The target is the transcriptional activator HlyU from Phreatobacter stygius.

Target sequence: MSFLKSLFGRRAASEEAKAPDPAHALEYKGFVIRATPFKNEGQFQTAGSIEKEIDGVRQEHKFLRADRHASFEDAVTFSLSKGRQIIDEQGDRVFR

Starting nanobody, numbered sequentially along the chain: EVQLVESGGGLVQAGGSLRLSCVASGISISNKLFAWYRQPPGNERDWVATIYEDTTNYADSVKGRFTVSRDNAKNTLYLQMNSLEPEDTATYYCWDIPNKIWGQGTLVTVSS

All structures and binding effects described here are computed predictions, and none has been measured.

## Y52T

Imagine a nanobody that differs from the starting design only by Y52T. How would its affinity compare? It is predicted to be lower. In CDR2, Y52 lies against target residues L26, T77, L80 and R84. Threonine is probably too short to cover this largely nonpolar patch, and the mutant cannot be placed reliably on the target.

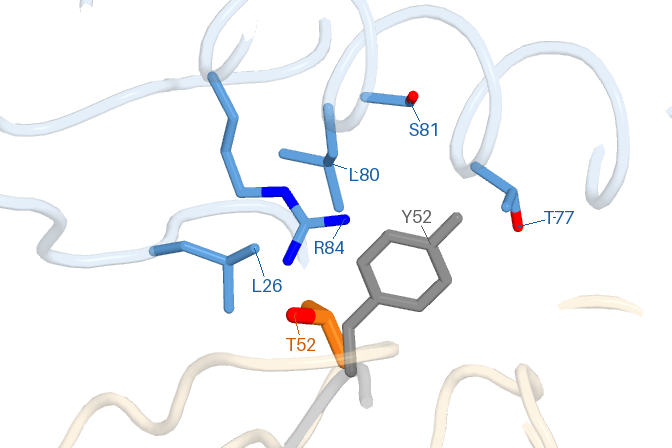
Y52T overlaid on the earlier pose near target L26, T77, L80 and R84, with the old side chain gray, the new one orange and the target's residues blue. These views use one predicted model apiece and draw its polar contacts as dashes; only those that persist from model to model count as bonds in the text.

## K32R, T50F and N57Y

What do K32R, T50F and N57Y together do to affinity? They lower it in the prediction. The nanobody's K32 forms a salt bridge with target E73, while T50 and N57 hydrogen-bond to the target backbone at A23 and A25. Two new rings may crowd that backbone, but the mutant's position is uncertain and no single substitution can be blamed.

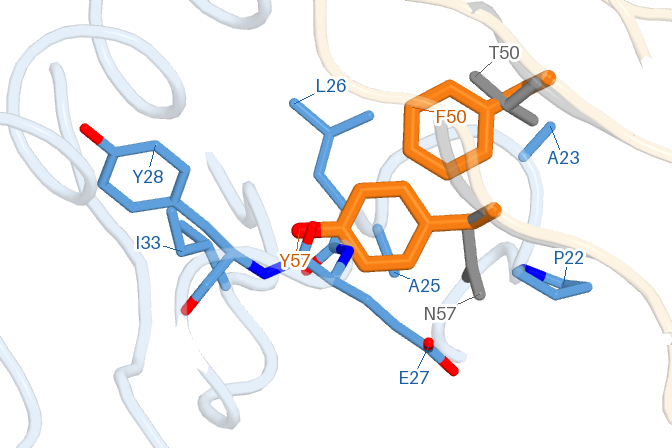
N57Y and T50F overlaid on the earlier pose near target A23, A25, L26 and E27.

## L33Q

Would L33Q hurt how the nanobody sticks to the target? Yes, it is predicted to hurt. L33, in CDR1, rests against V76 and L80 on a target helix. A polar amide is likely a poor partner for these hydrophobic side chains, and no dependable binding arrangement emerges.

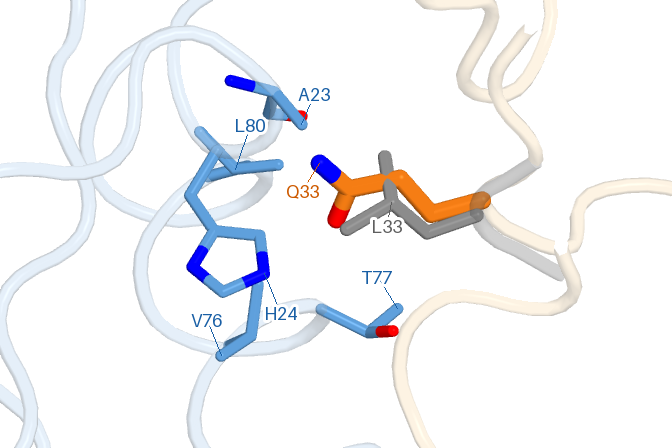
L33Q overlaid on the earlier pose near target V76 and L80.

## K32Q and L33F

Would a mutant with K32Q and L33F beat the starting design? Probably not; it is predicted to fall short. Glutamine lacks the charge that pairs K32 with target E73, and phenylalanine may fit less well than leucine against target V76 and L80. Either could matter, as the modelled complex is too uncertain to inspect.

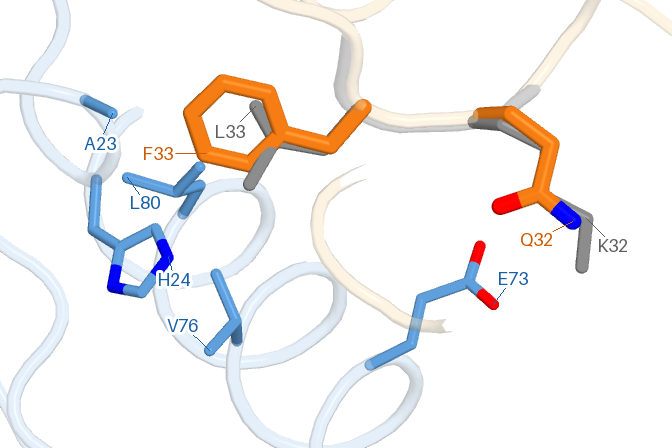
L33F and K32Q overlaid on the earlier pose near target E73, V76 and L80.

## N57G and P98K

If N57G and P98K were made, would binding suffer? No, predicted binding improves. In CDR3, K98 keeps the proline's contact with target E73 and adds a salt bridge to D74. G57 gives up the hydrogen bond to target A25 and only grazes A25, L26 and E27. The new charge pair is a plausible source of the gain, though neither substitution is tested alone. Both are carried forward.

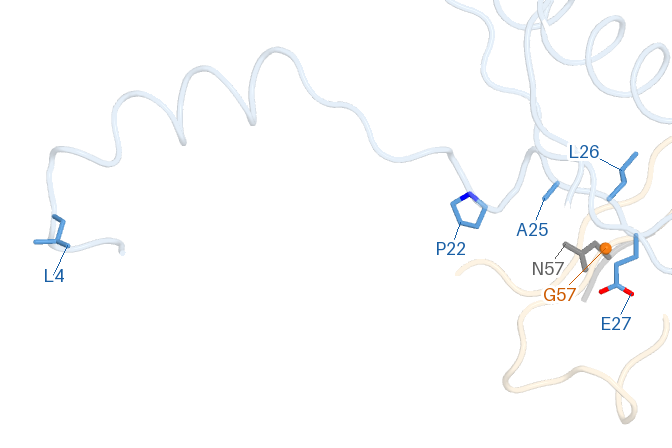
N57G beside target A25, L26 and E27.

## T50L, T56R and Y58H

Is the combination of T50L, T56R and Y58H deleterious to binding? Yes, strongly so in the prediction. Leucine cannot make the side-chain hydrogen bond that T50 offers target A23. Nanobody residues 56 and 58 both make backbone hydrogen bonds with target E27, which new side chains might disturb indirectly. With no trustworthy model of the complex, the cause stays open.

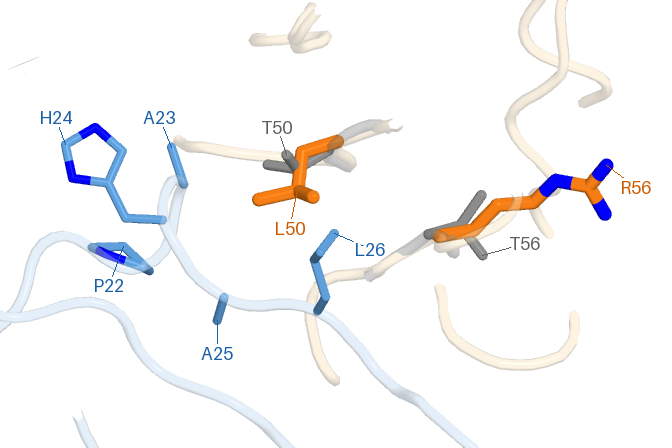
T50L and T56R overlaid on the earlier pose near target A23, A25 and L26.

## I97L

Imagine the best design so far with only I97L added. How would its affinity compare? It is predicted to be much higher. In CDR3, I97 touches target H24, whereas L97 reaches H24, E73 and V76. Leucine branches farther from the backbone, which seems to let it settle against the helix. Nearby, the nanobody's L33 trades target L80 for T77, and Y52 picks up L80. I97L is kept.

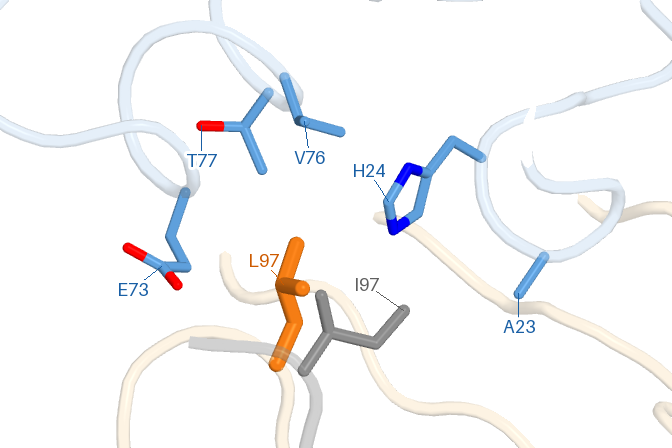
I97L among target H24, E73 and V76.

## L33I, Y52V and G57Y

What do L33I, Y52V and G57Y do to affinity? They lower it sharply in the model, leaving no clear binding position. The nanobody's Y52 covers target L26, T77, L80 and R84 and hydrogen-bonds to S81, a span that valine is unlikely to match. Reshaping L33 beside target T77, or adding a ring at 57, may also contribute.

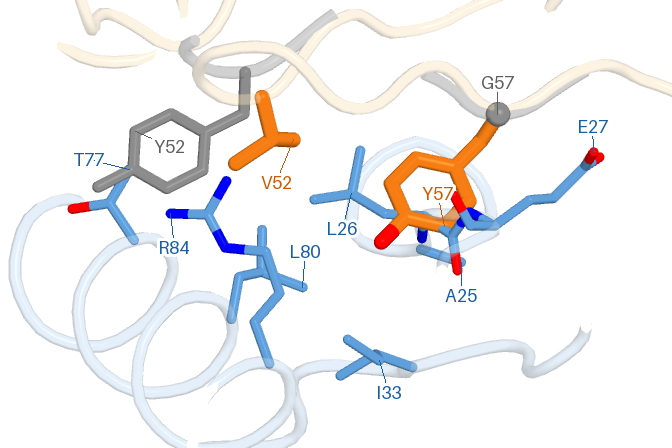
Y52V and G57Y overlaid on the earlier pose near target L26, E27, T77 and L80.

## F34L, Y52F and T55L

Would F34L, Y52F and T55L hurt binding? No, they are predicted to help. L55 loses threonine's hydrogen bond to target R84 but keeps contact with L26, Y28 and R84 and adds I33, a mostly hydrophobic setting that should suit leucine. F52 holds on to target T77 and L80 while losing L26, R84 and the bond to S81. Nanobody residue 34 has no lasting target contact in either form.

The nanobody's D54 also gains contact with target Y28 and a salt bridge to R84, while Y58 loses its bond to E27. The credit cannot be divided, and all three substitutions are carried forward.

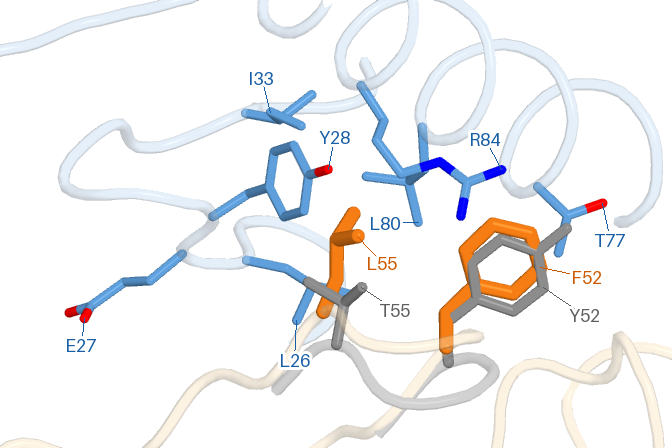
T55L and Y52F with target L26, Y28, I33, T77, L80 and R84.

## T50W, T56F and K100N

Would a mutant with T50W, T56F and K100N beat the best design so far? Probably not; it is predicted to fall far short. Residues 50 and 56 keep their hydrogen bonds to target A23 and E27, and W50 even adds contact with H24. The clearest loss is in CDR3, where N100 abandons the salt bridge that K100 makes with target E73. That may explain part of the drop, though the larger rings could also be costly.

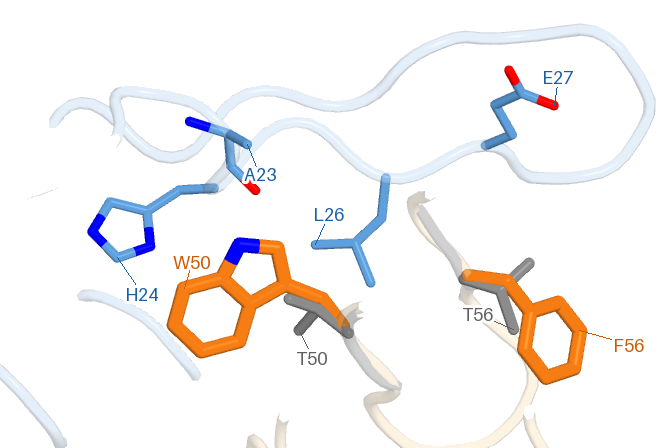
T50W and T56F near target A23, H24, L26 and E27, with the old binder laid onto the new pose.

## T50Y and G57Y

If T50Y and G57Y were made, would binding suffer? Yes, predicted binding suffers badly. Y50 leaves target A23 and L26 and hydrogen-bonds to D21 and P22, while Y57 spreads over P22, A25, L26, E27 and V32. The nanobody shifts, so that its W47, D54 and L55 lose contact with target A23, Y28 and I33, respectively. The rings appear to win new contacts at the expense of the existing fit.

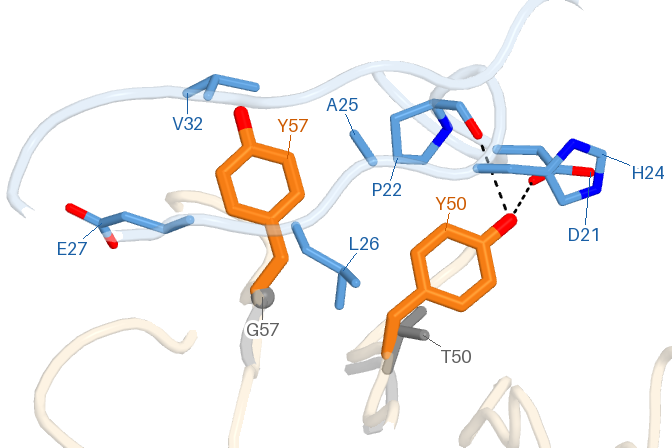
T50Y and G57Y near target D21, P22, A25 and E27, with the old binder laid onto the new pose.

## D54E

Is D54E deleterious to binding? No, it is predicted to be neutral. Both acids lie against target Y28 and form a salt bridge with R84, so this CDR2 position seems to tolerate the extra length. D54 stays.

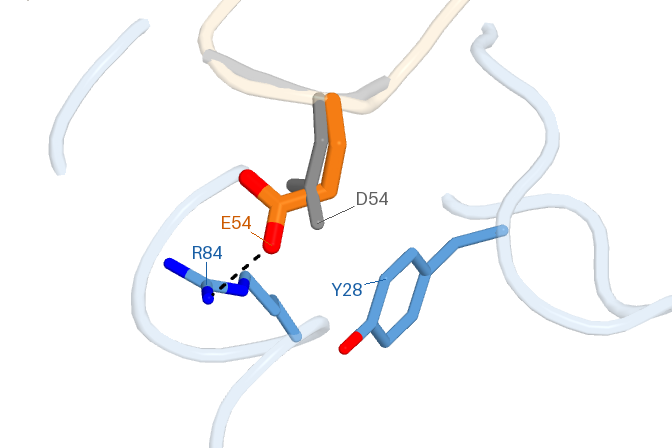
D54E beside target Y28 and R84.

## E53L and N99T

Imagine adding E53L and N99T to the best design so far. How would affinity compare? It is predicted to be roughly unchanged. L53 loses the salt bridge to target R84 and only brushes S81 and R84, perhaps at little cost because the nanobody's D54 can also pair with that arginine. Residue 99 has no consistent target contact either way. Neither substitution is kept.

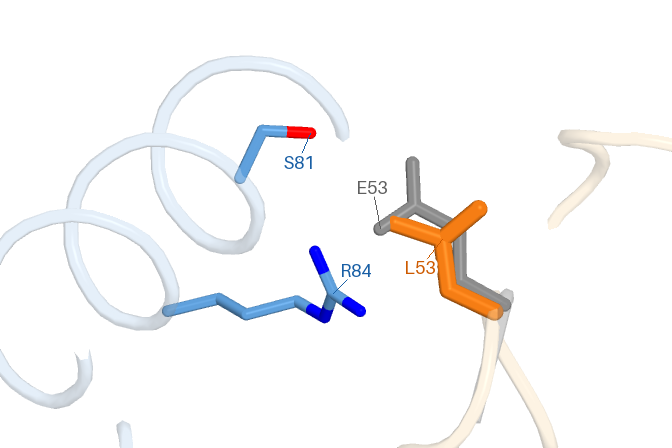
E53L beside target S81 and R84.

## F52T

What does F52T do to affinity? It lowers predicted affinity greatly. The F52 ring sits on target T77 and L80, whereas threonine scarcely reaches them. New contacts from the nanobody's E53 to target S81 and R84 do not compensate. Together with Y52T, this suggests that the ring's nonpolar bulk matters more here than a hydroxyl.

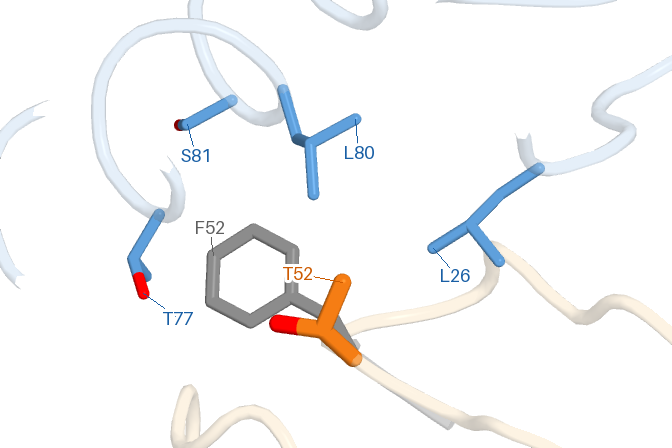
F52T near target L26, T77, L80 and S81.

## K32H and N99T

Would K32H and N99T hurt binding? No, the prediction shows no real effect. Although K32 pairs with target E73 in the starting design, it has no steady partner in the best design so far. H32, N99 and T99 have none either, which probably explains the tolerance. The substitutions are not kept.

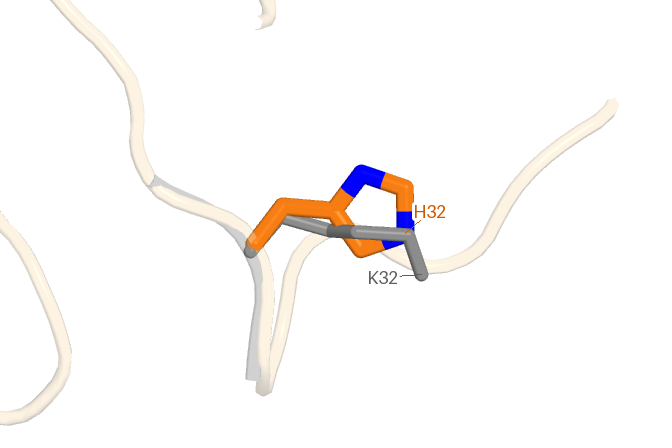
K32H, with no target residue close enough to be drawn.

## L33M, T50K and L55Y

Would a mutant with L33M, T50K and L55Y beat the best design so far? Probably not; its predicted binding is far weaker, with no reliable placement. Lysine puts a long, charged chain where T50 fits against target A23 and L26. Tyrosine may overfill the space L55 occupies among target L26, Y28, I33 and R84. L33 only skims the target, so the contacts say little about methionine.

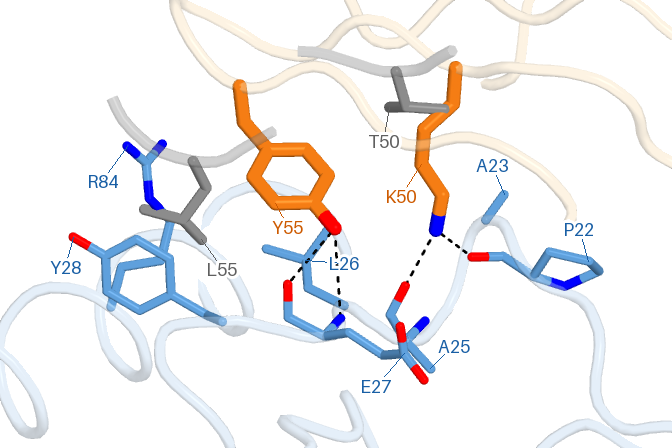
L55Y and T50K overlaid on the earlier pose near target A23, L26, Y28 and R84.

## F52R, L55V and K98R

If F52R, L55V and K98R were made, would binding suffer? Yes, severely in the prediction. Arginine at 52 brings a charge to target L80, close to the positive R84, and valine shortens the reach of residue 55 toward target Y28 and I33. R98 could in principle still pair with target D74, but the complex is too poorly defined to tell.

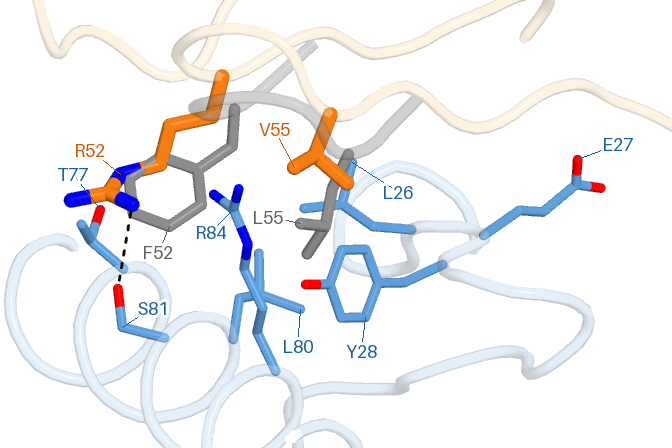
L55V and F52R overlaid on the earlier pose near target Y28, T77, L80 and R84.

## L33N, F52S and K98N

Is the combination of L33N, F52S and K98N deleterious? Yes, it is predicted to be very damaging, and no convincing complex emerges. Serine removes the ring from target T77 and L80, N98 lacks the charge to pair with target D74, and N33 places an amide near target V76 and L80. Each could contribute.

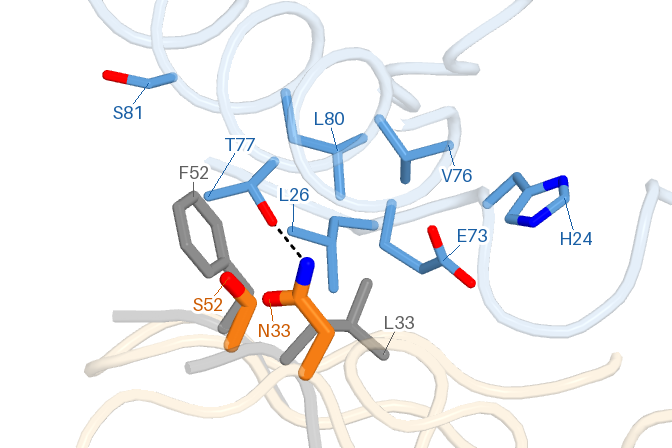
F52S and L33N overlaid on the earlier pose near target V76, T77 and L80.

## What this target wants

The best design overall carries F34L, Y52F, T55L, N57G, I97L and P98K. Its interface is modelled with confidence, and it is predicted to bind far better than the starting nanobody.

Final sequence: EVQLVESGGGLVQAGGSLRLSCVASGISISNKLLAWYRQPPGNERDWVATIFEDLTGYADSVKGRFTVSRDNAKNTLYLQMNSLEPEDTATYYCWDLKNKIWGQGTLVTVSS

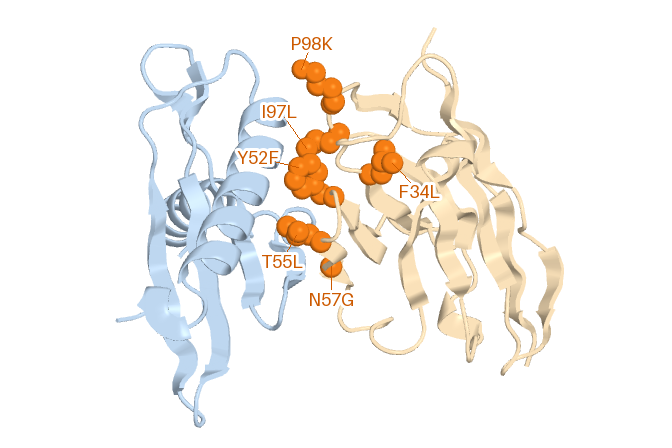
The final complex, with the target pale blue, the nanobody pale orange and the side chains that differ from the start as orange spheres.

The predictions favor well-fitted hydrophobic side chains: an aromatic ring at nanobody position 52 over target T77 and L80, leucine at 97 against E73 and V76, and, with less direct evidence, leucine at 55 among L26, Y28, I33 and R84. Complementary charges surround them, with K98 and K100 facing target D74 and E73, K63 facing E27, and an acid at 54 facing R84. Along the target's P22 to E27 stretch, the favored design has W47 against P22 and A23, a compact T50 bonded to A23, and a backbone hydrogen bond from T56 to E27.

The predictions disfavor small side chains at nanobody position 52 and glutamine at 33. Every mutant with a larger residue at 50 or tyrosine at 57 also fares worse, as do those that remove the charge at 98 or 100, although these always include other substitutions. In the final design, positions 32, 53 and 99 appear to be the most open to change.